# Mutating a nanobody against a putative cro-like protein

The target is a putative cro-like protein from Lactobacillaceae: MKKEINLALIRERRLKRGFSNEDMAKSLGLASSDKYFRREHGIYKFQASELPALSKKLGIPLEKFFI

The starting nanobody, numbered sequentially along its chain: QVQLVESGGGLVQAGDSLRLSCAASGRTPDDYVMGWFRQALGKEREFVAVIEWISGNTYYTDSVKGRFTISRDNAKNTVYLQMNSLKPEDTAVYYCARKDLPPPGSGNVRNTPWYWGQGTQVTVSS

Co-folded model of the target and the binder:
């Protein structure tokens, strides 16, 4: 059974912490804000290598990302 | 129930412009992203352009940057895609799409699906 990332949780925490899509892109090493936008809205999947930085930036333990 | 109705597709020549419209009907959420994907014959559906409704921020796939412009009419719950300098590679069925967003600070962390229109054909001949 494939585990899915809770994108709504990620968006809620990003907004609560006041981070822009550009802030998130920089933290994950993405070239532009639209690449982060695509991930947060399920247009493109977060890569496994990006999850530790995402966890650190948002203060969400890795296991809490998954539904 | 949300319905998304695309219009404005057609047959044009390379270098021409075309404007797509998508009207949303039914219940309108407080915030959403809305825009366009496309699917060429034999290929997977790809992201083209979206607008985040409240912020007005826009996002484009690389191959259309500088040629396509997404815009909106809030009163009509309608998005437009102005497609300039069309190429044969832009030939595809263009789908309107919307993803509803929970209000910020609501504590609502339920994922929401993308809703899709039925598509409008754009064909660009050389």

All structures and binding outcomes here are computational predictions, and none has been measured.

## p.Tyr59Val/p.Val109Pro

In the nanobody's CDR2, Tyr59 hydrogen-bonds to target Asn21 and rests against Asp34 and Phe37. In CDR3, Val109 covers target Ala8, Leu9 and Glu12. The variant ranks better than the start and becomes the incumbent.

Val59 loses only the Asn21 bond, while Pro109 keeps the packing and adds a backbone hydrogen bond to target Asn6. Binder Glu52 also gains a salt bridge to target Arg11. Proline may stiffen the loop usefully, though either mutation could be responsible.

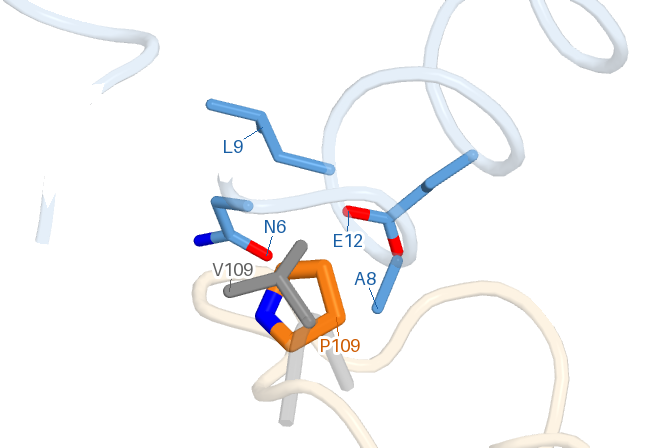
p.Val109Pro, old side chain gray and new orange, with target Asn6, Ala8, Leu9 and Glu12 in blue. Throughout, dashed lines are the polar contacts of just the one model drawn; some don't hold up in repeat predictions, and the text doesn't count them.

## p.Ser106Gly

Ser106 in CDR3 makes a backbone hydrogen bond to target Glu12. With glycine, predicted affinity is essentially unchanged, and the incumbent stays. Both this bond and the one from neighboring Gly107 disappear, suggesting that they contribute little.

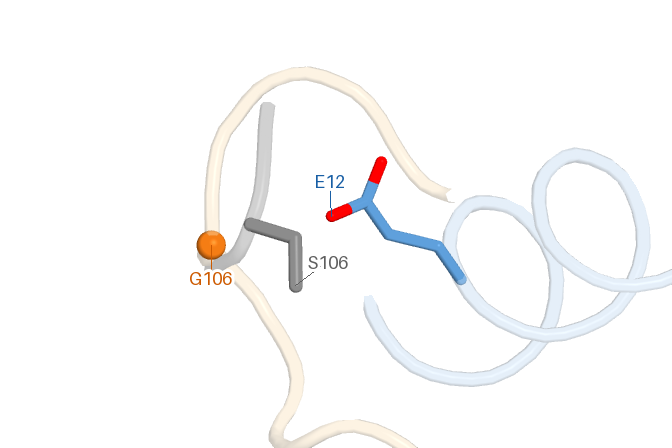
p.Ser106Gly beside target Glu12.

## p.Lys99Ser/p.Pro109Arg

In CDR3, Lys99 hydrogen-bonds to target His41, and Pro109 sits on the helix carrying Ala8 and Leu9. This pair underperforms in silico. Ser99 has no lasting partner, Arg109 only grazes the target, and binder Trp114 loses its bond to His41. Arginine probably fits proline's site poorly, but shortening the lysine may also matter.

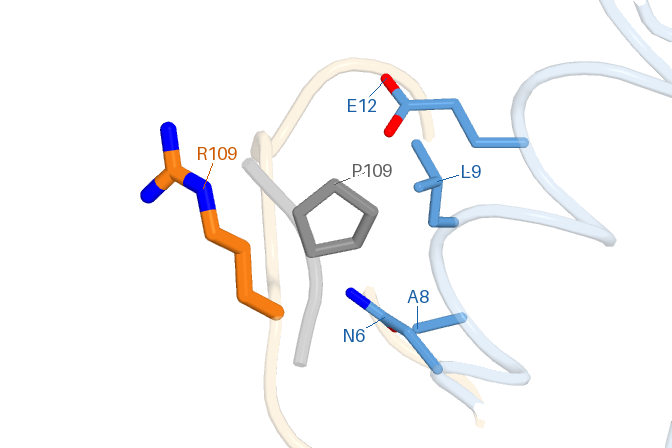
p.Pro109Arg with target Asn6, Ala8, Leu9 and Glu12.

## p.Asn108Arg/p.Trp114Arg

Asn108 in CDR3 has no stable contact, whereas Trp114 hydrogen-bonds to the backbone of target His41 and lies against His41 and Ile43. The variant ranks far worse. It cannot be placed reliably on the target, so losing the indole is only a plausible cause.

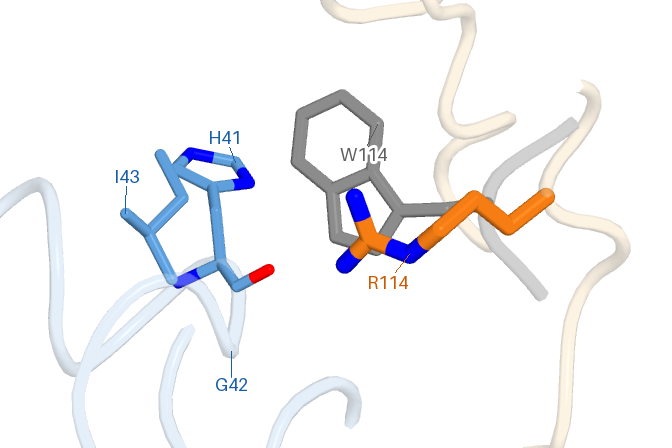
p.Trp114Arg overlaid on the incumbent's pose, with target His41, Gly42 and Ile43.

## p.Pro109Thr/p.Trp114Phe

Pro109 and Trp114 each combine packing with a hydrogen bond, to target Asn6 and His41 respectively. Predicted affinity is lower after their replacement. Thr109 still touches target Ala8 and Leu9, and Phe114 touches Ile43, but both bonds are gone. Phenylalanine lacks the indole NH, which may explain part of the loss.

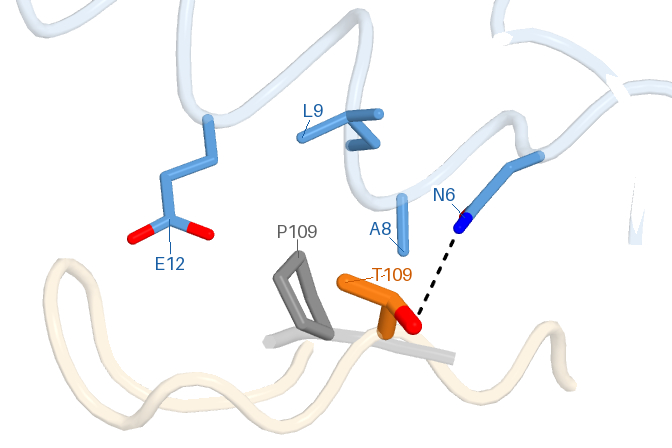
p.Pro109Thr with target Asn6, Ala8, Leu9 and Glu12.

## p.Leu101Tyr

Leu101 in CDR3 nestles against target Arg11 and His41. The tyrosine variant is expected to be a weaker binder. Tyr101 keeps both contacts and hydrogen-bonds to His41, but binder Lys99 and Trp114 lose their bonds to that residue, and binder Glu52 nears the like-charged target Glu40. The new bond apparently fails to repay these costs.

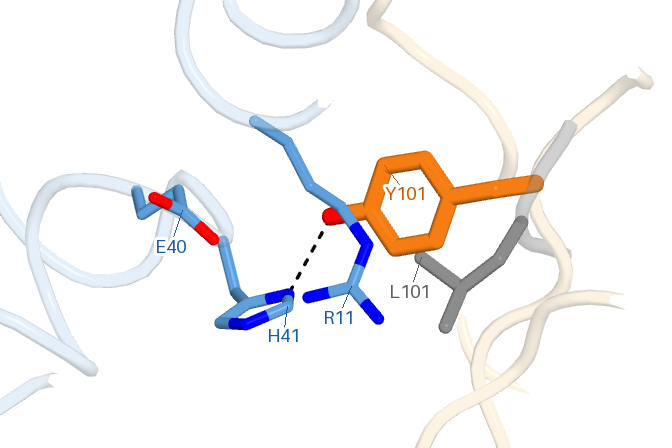
p.Leu101Tyr among target Arg11, Glu40 and His41.

## p.Gly107Asn/p.Arg110Tyr

In CDR3, Gly107 makes a backbone hydrogen bond to target Glu12, and Arg110 brushes target Ala8. The variant ranks worse. No dependable binding geometry emerges, so contacts cannot explain why.

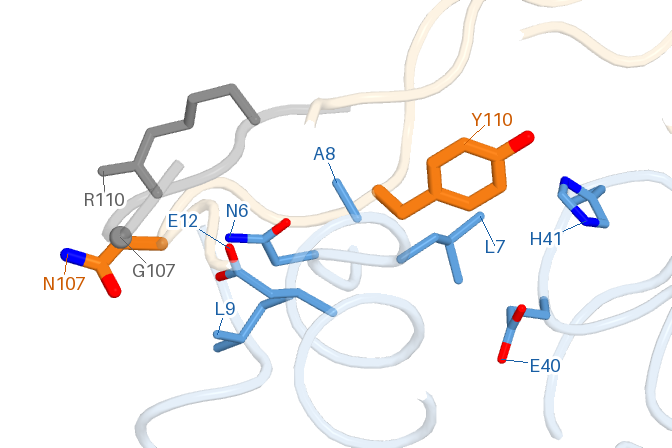
p.Gly107Asn/p.Arg110Tyr overlaid on the incumbent's pose, with target residues including Ala8 and Glu12.

## p.Pro109Asp

Here Pro109, which covers target Ala8, Leu9 and Glu12, changes alone. Aspartate underperforms the incumbent in silico. It merely skims target Asn6, losing the packing and the backbone bond. A carboxylate is probably unwelcome on a nonpolar patch bordered by Glu12.

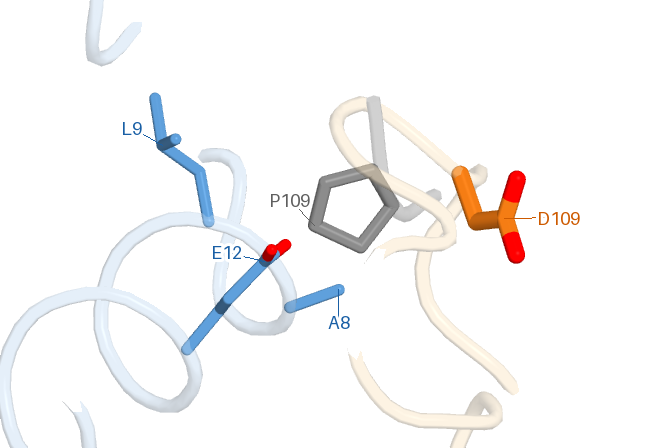
p.Pro109Asp with target Ala8, Leu9 and Glu12.

## p.Val50Arg/p.Leu101Asp/p.Asn108Lys

Val50 in CDR2 touches target Phe37, Leu101 meets target Arg11 and His41, and Asn108 has no regular partner. Predicted affinity is far lower, and the model finds no convincing placement. Putting charges at two hydrophobic contacts is a likely cause, though the mutations cannot be separated.

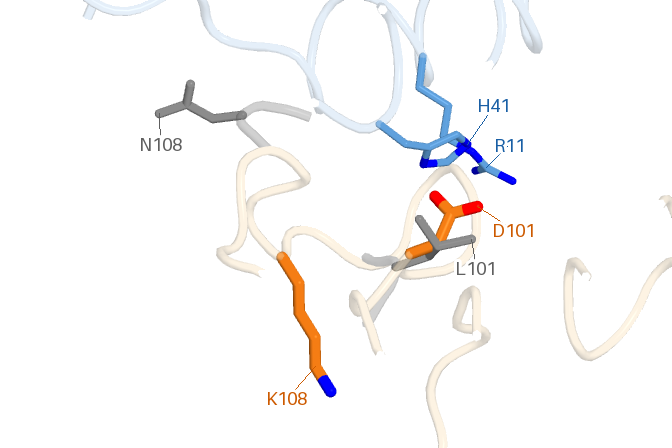
p.Leu101Asp/p.Asn108Lys overlaid on the incumbent's pose, with target Arg11 and His41.

## p.Glu52Asp

Glu52 in CDR2 forms a salt bridge with target Arg11. The aspartate variant ranks worse. Asp52 loses the bridge and only brushes target Phe37. The charge is the same, so the missing methylene probably leaves Arg11 out of reach.

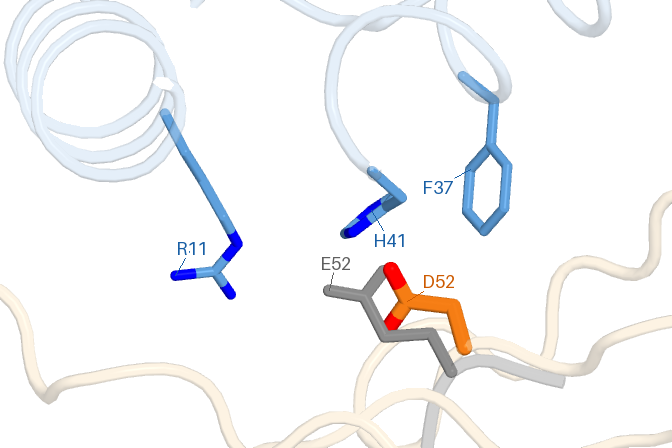
p.Glu52Asp with target Arg11, Phe37 and His41.

## p.Asn57Lys

Asn57 in CDR2 makes no persistent contact. With lysine, the nanobody is expected to be a stronger binder, and it becomes the incumbent.

Lys57 forms a salt bridge with target Asp34 and lies against Phe37. Binder Tyr60 gains a backbone hydrogen bond to target Arg38, and binder Asp62 no longer sits close to Asp34. Lysine seems to suit this helix twice over, offering an amine to the acid and an aliphatic stem to the ring.

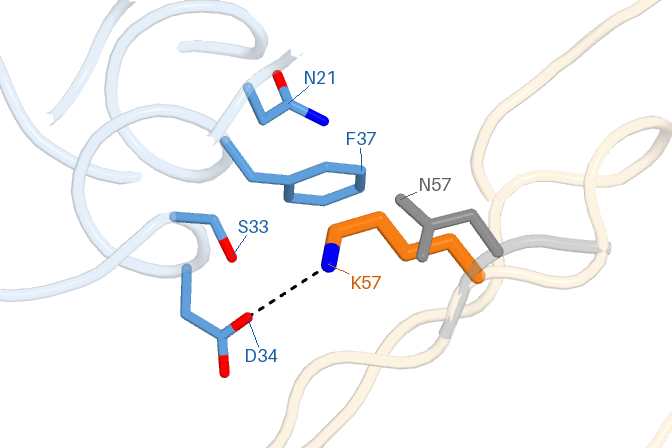
p.Asn57Lys with target Asn21, Ser33, Asp34 and Phe37.

## p.Ser106Asp/p.Pro109Arg/p.Asn111Asp

Ser106 bonds to target Glu12, beside the patch under Pro109. Asn111, also in CDR3, hydrogen-bonds to the target backbone at Ile5, Leu7 and Ala8. The variant underperforms by a wide margin in silico.

All three positions lose their hydrogen bonds, and Arg109 leaves the helix, touching only target Asn6. Asp106 may be repelled by Glu12, while Asp111 lacks the amide needed to donate to a backbone carbonyl.

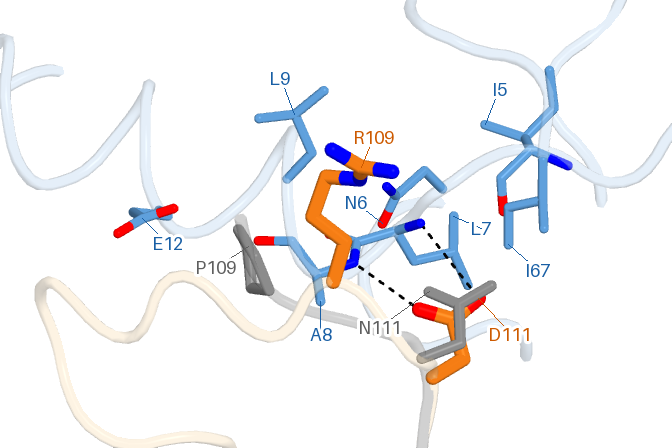
p.Pro109Arg/p.Asn111Asp with target Ile5 through Leu9, Glu12 and Ile67.

## p.Leu101Phe/p.Asn108Tyr/p.Asn111Ile

Leu101 contacts target Arg11 and His41, Asn108 now grazes target Glu12, and Asn111 holds the target backbone. This variant ranks about level with the incumbent, which is retained.

Ile111 trades the backbone bonds for contact with target Glu4, Tyr108 finds no partner, and Phe101 additionally reaches target Leu7. Binder Glu52 and Trp114 gain bonds to target His41 and Gly42 respectively. These gains may offset the lost amide.

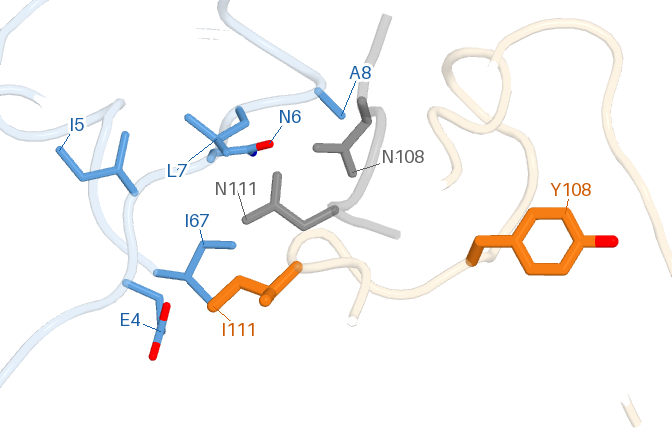
p.Asn108Tyr/p.Asn111Ile with target Glu4 through Ala8 and Ile67.

## p.Asn111His

Besides its backbone bonds, Asn111 fits against target Asn6, Leu7 and Ile67. Histidine alone gives lower predicted affinity. His111 makes none of those bonds and scarcely meets Asn6 and Ile67, probably because its ring cannot reproduce the compact amide's geometry.

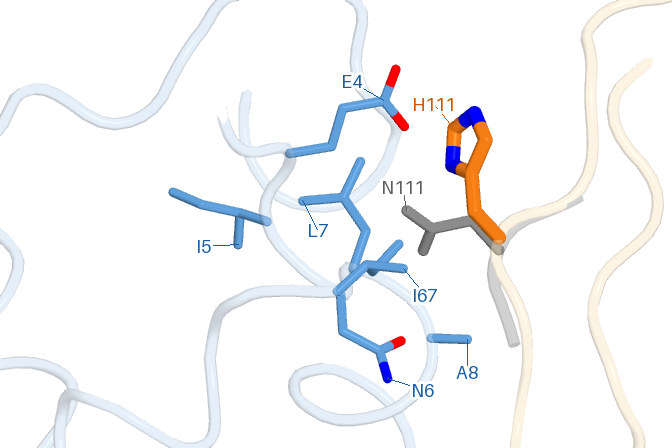
p.Asn111His with target Glu4 through Ala8 and Ile67.

## p.Ser106Asp/p.Pro109Thr/p.Arg110Pro

Ser106 bonds to target Glu12, Pro109 covers the adjoining helix surface, and Arg110 lightly touches target Asn6 and Ala8. The result is expected to be a weaker binder. Asp106 loses the bonds, Thr109 retains only target Ala8, and Pro110 stays peripheral. Reduced packing and repulsion from Glu12 could both contribute.

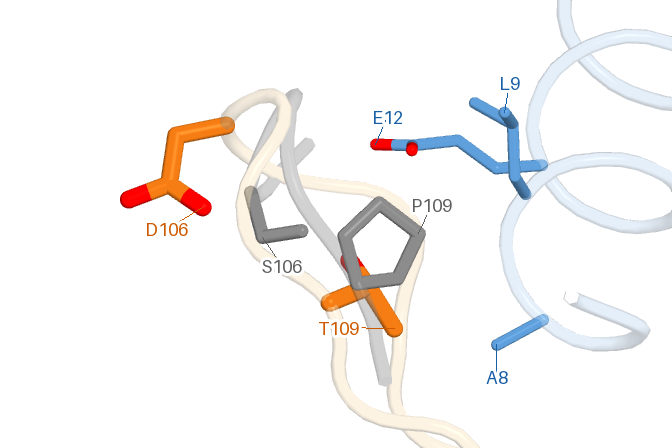
p.Ser106Asp/p.Pro109Thr with target Ala8, Leu9 and Glu12.

## p.Leu101Tyr/p.Gly105Ser/p.Arg110Ser

In CDR3, Leu101 rests on target Arg11 and His41, Gly105 makes a backbone bond to target Glu12, and Arg110 lies at the interface's edge. The variant outperforms the incumbent in silico and replaces it.

Tyr101 extends its packing to target Ala8 and hydrogen-bonds to His41 and the Glu40 backbone, while the serines make little contact. Binder Glu52 gains a bond to His41, and this time Trp114 keeps its own. Since tyrosine alone ranked worse earlier, any benefit from it probably depends on context, whether the serines or Lys57.

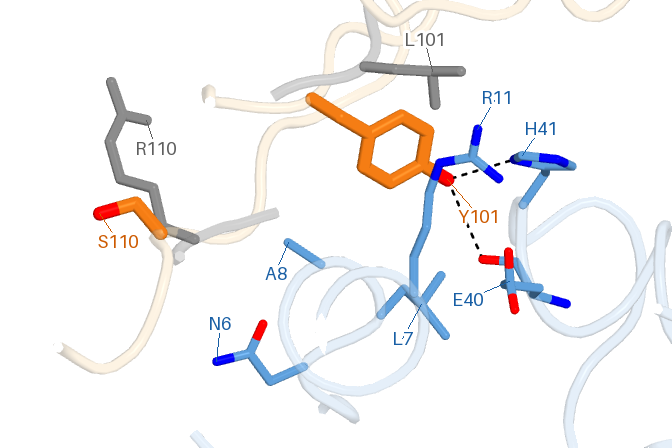
p.Leu101Tyr/p.Arg110Ser with target residues including Ala8, Arg11, Glu40 and His41.

## The final design

The best design carries p.Asn57Lys/p.Tyr59Val/p.Leu101Tyr/p.Gly105Ser/p.Val109Pro/p.Arg110Ser. It ranks far better than the start, with a moderately confident predicted interface.

Its sequence: QVQLVESGGGLVQAGDSLRLSCAASGRTPDDYVMGWFRQALGKEREFVAVIEWISGKTVYTDSVKGRFTISRDNAKNTVYLQMNSLKPEDTAVYYCARKDYPPPSSGNPSNTPWYWGQGTQVTVSS

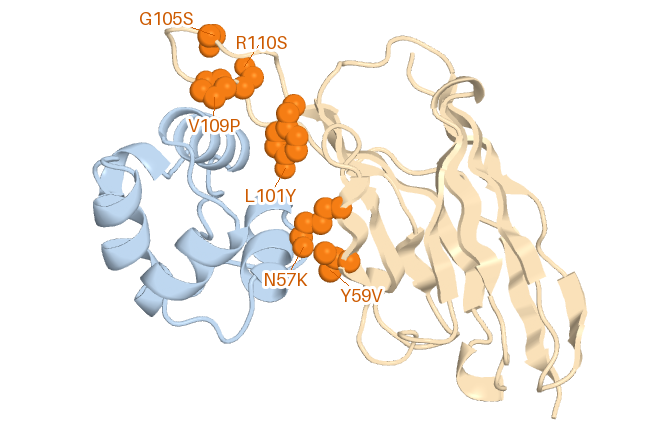
The final complex, target pale blue and binder pale orange, with mutated side chains as orange spheres.

## What this target wants

Around target Asp34 and Phe37, the predictions favor Lys57, accompanied by nonpolar Val50 and Val59. Target Arg11 pairs with binder Asp31 and Glu52, where glutamate's length appears to matter. Target His41 is enclosed by Lys99, Trp114 and a bulky residue at 101, with tyrosine favored only in combination. Near the target's N-terminus, the preferred residues are Pro109 for the nonpolar patch and Asn111 for the exposed backbone, although isoleucine at 111 is tolerated alongside other mutations.

The predictions argue against charged or polar replacements for Pro109, shortening Glu52 and histidine at 111. Less directly, combined mutations caution against replacing Trp114, placing an acid beside target Glu12, or introducing charge at binder positions 50 and 101.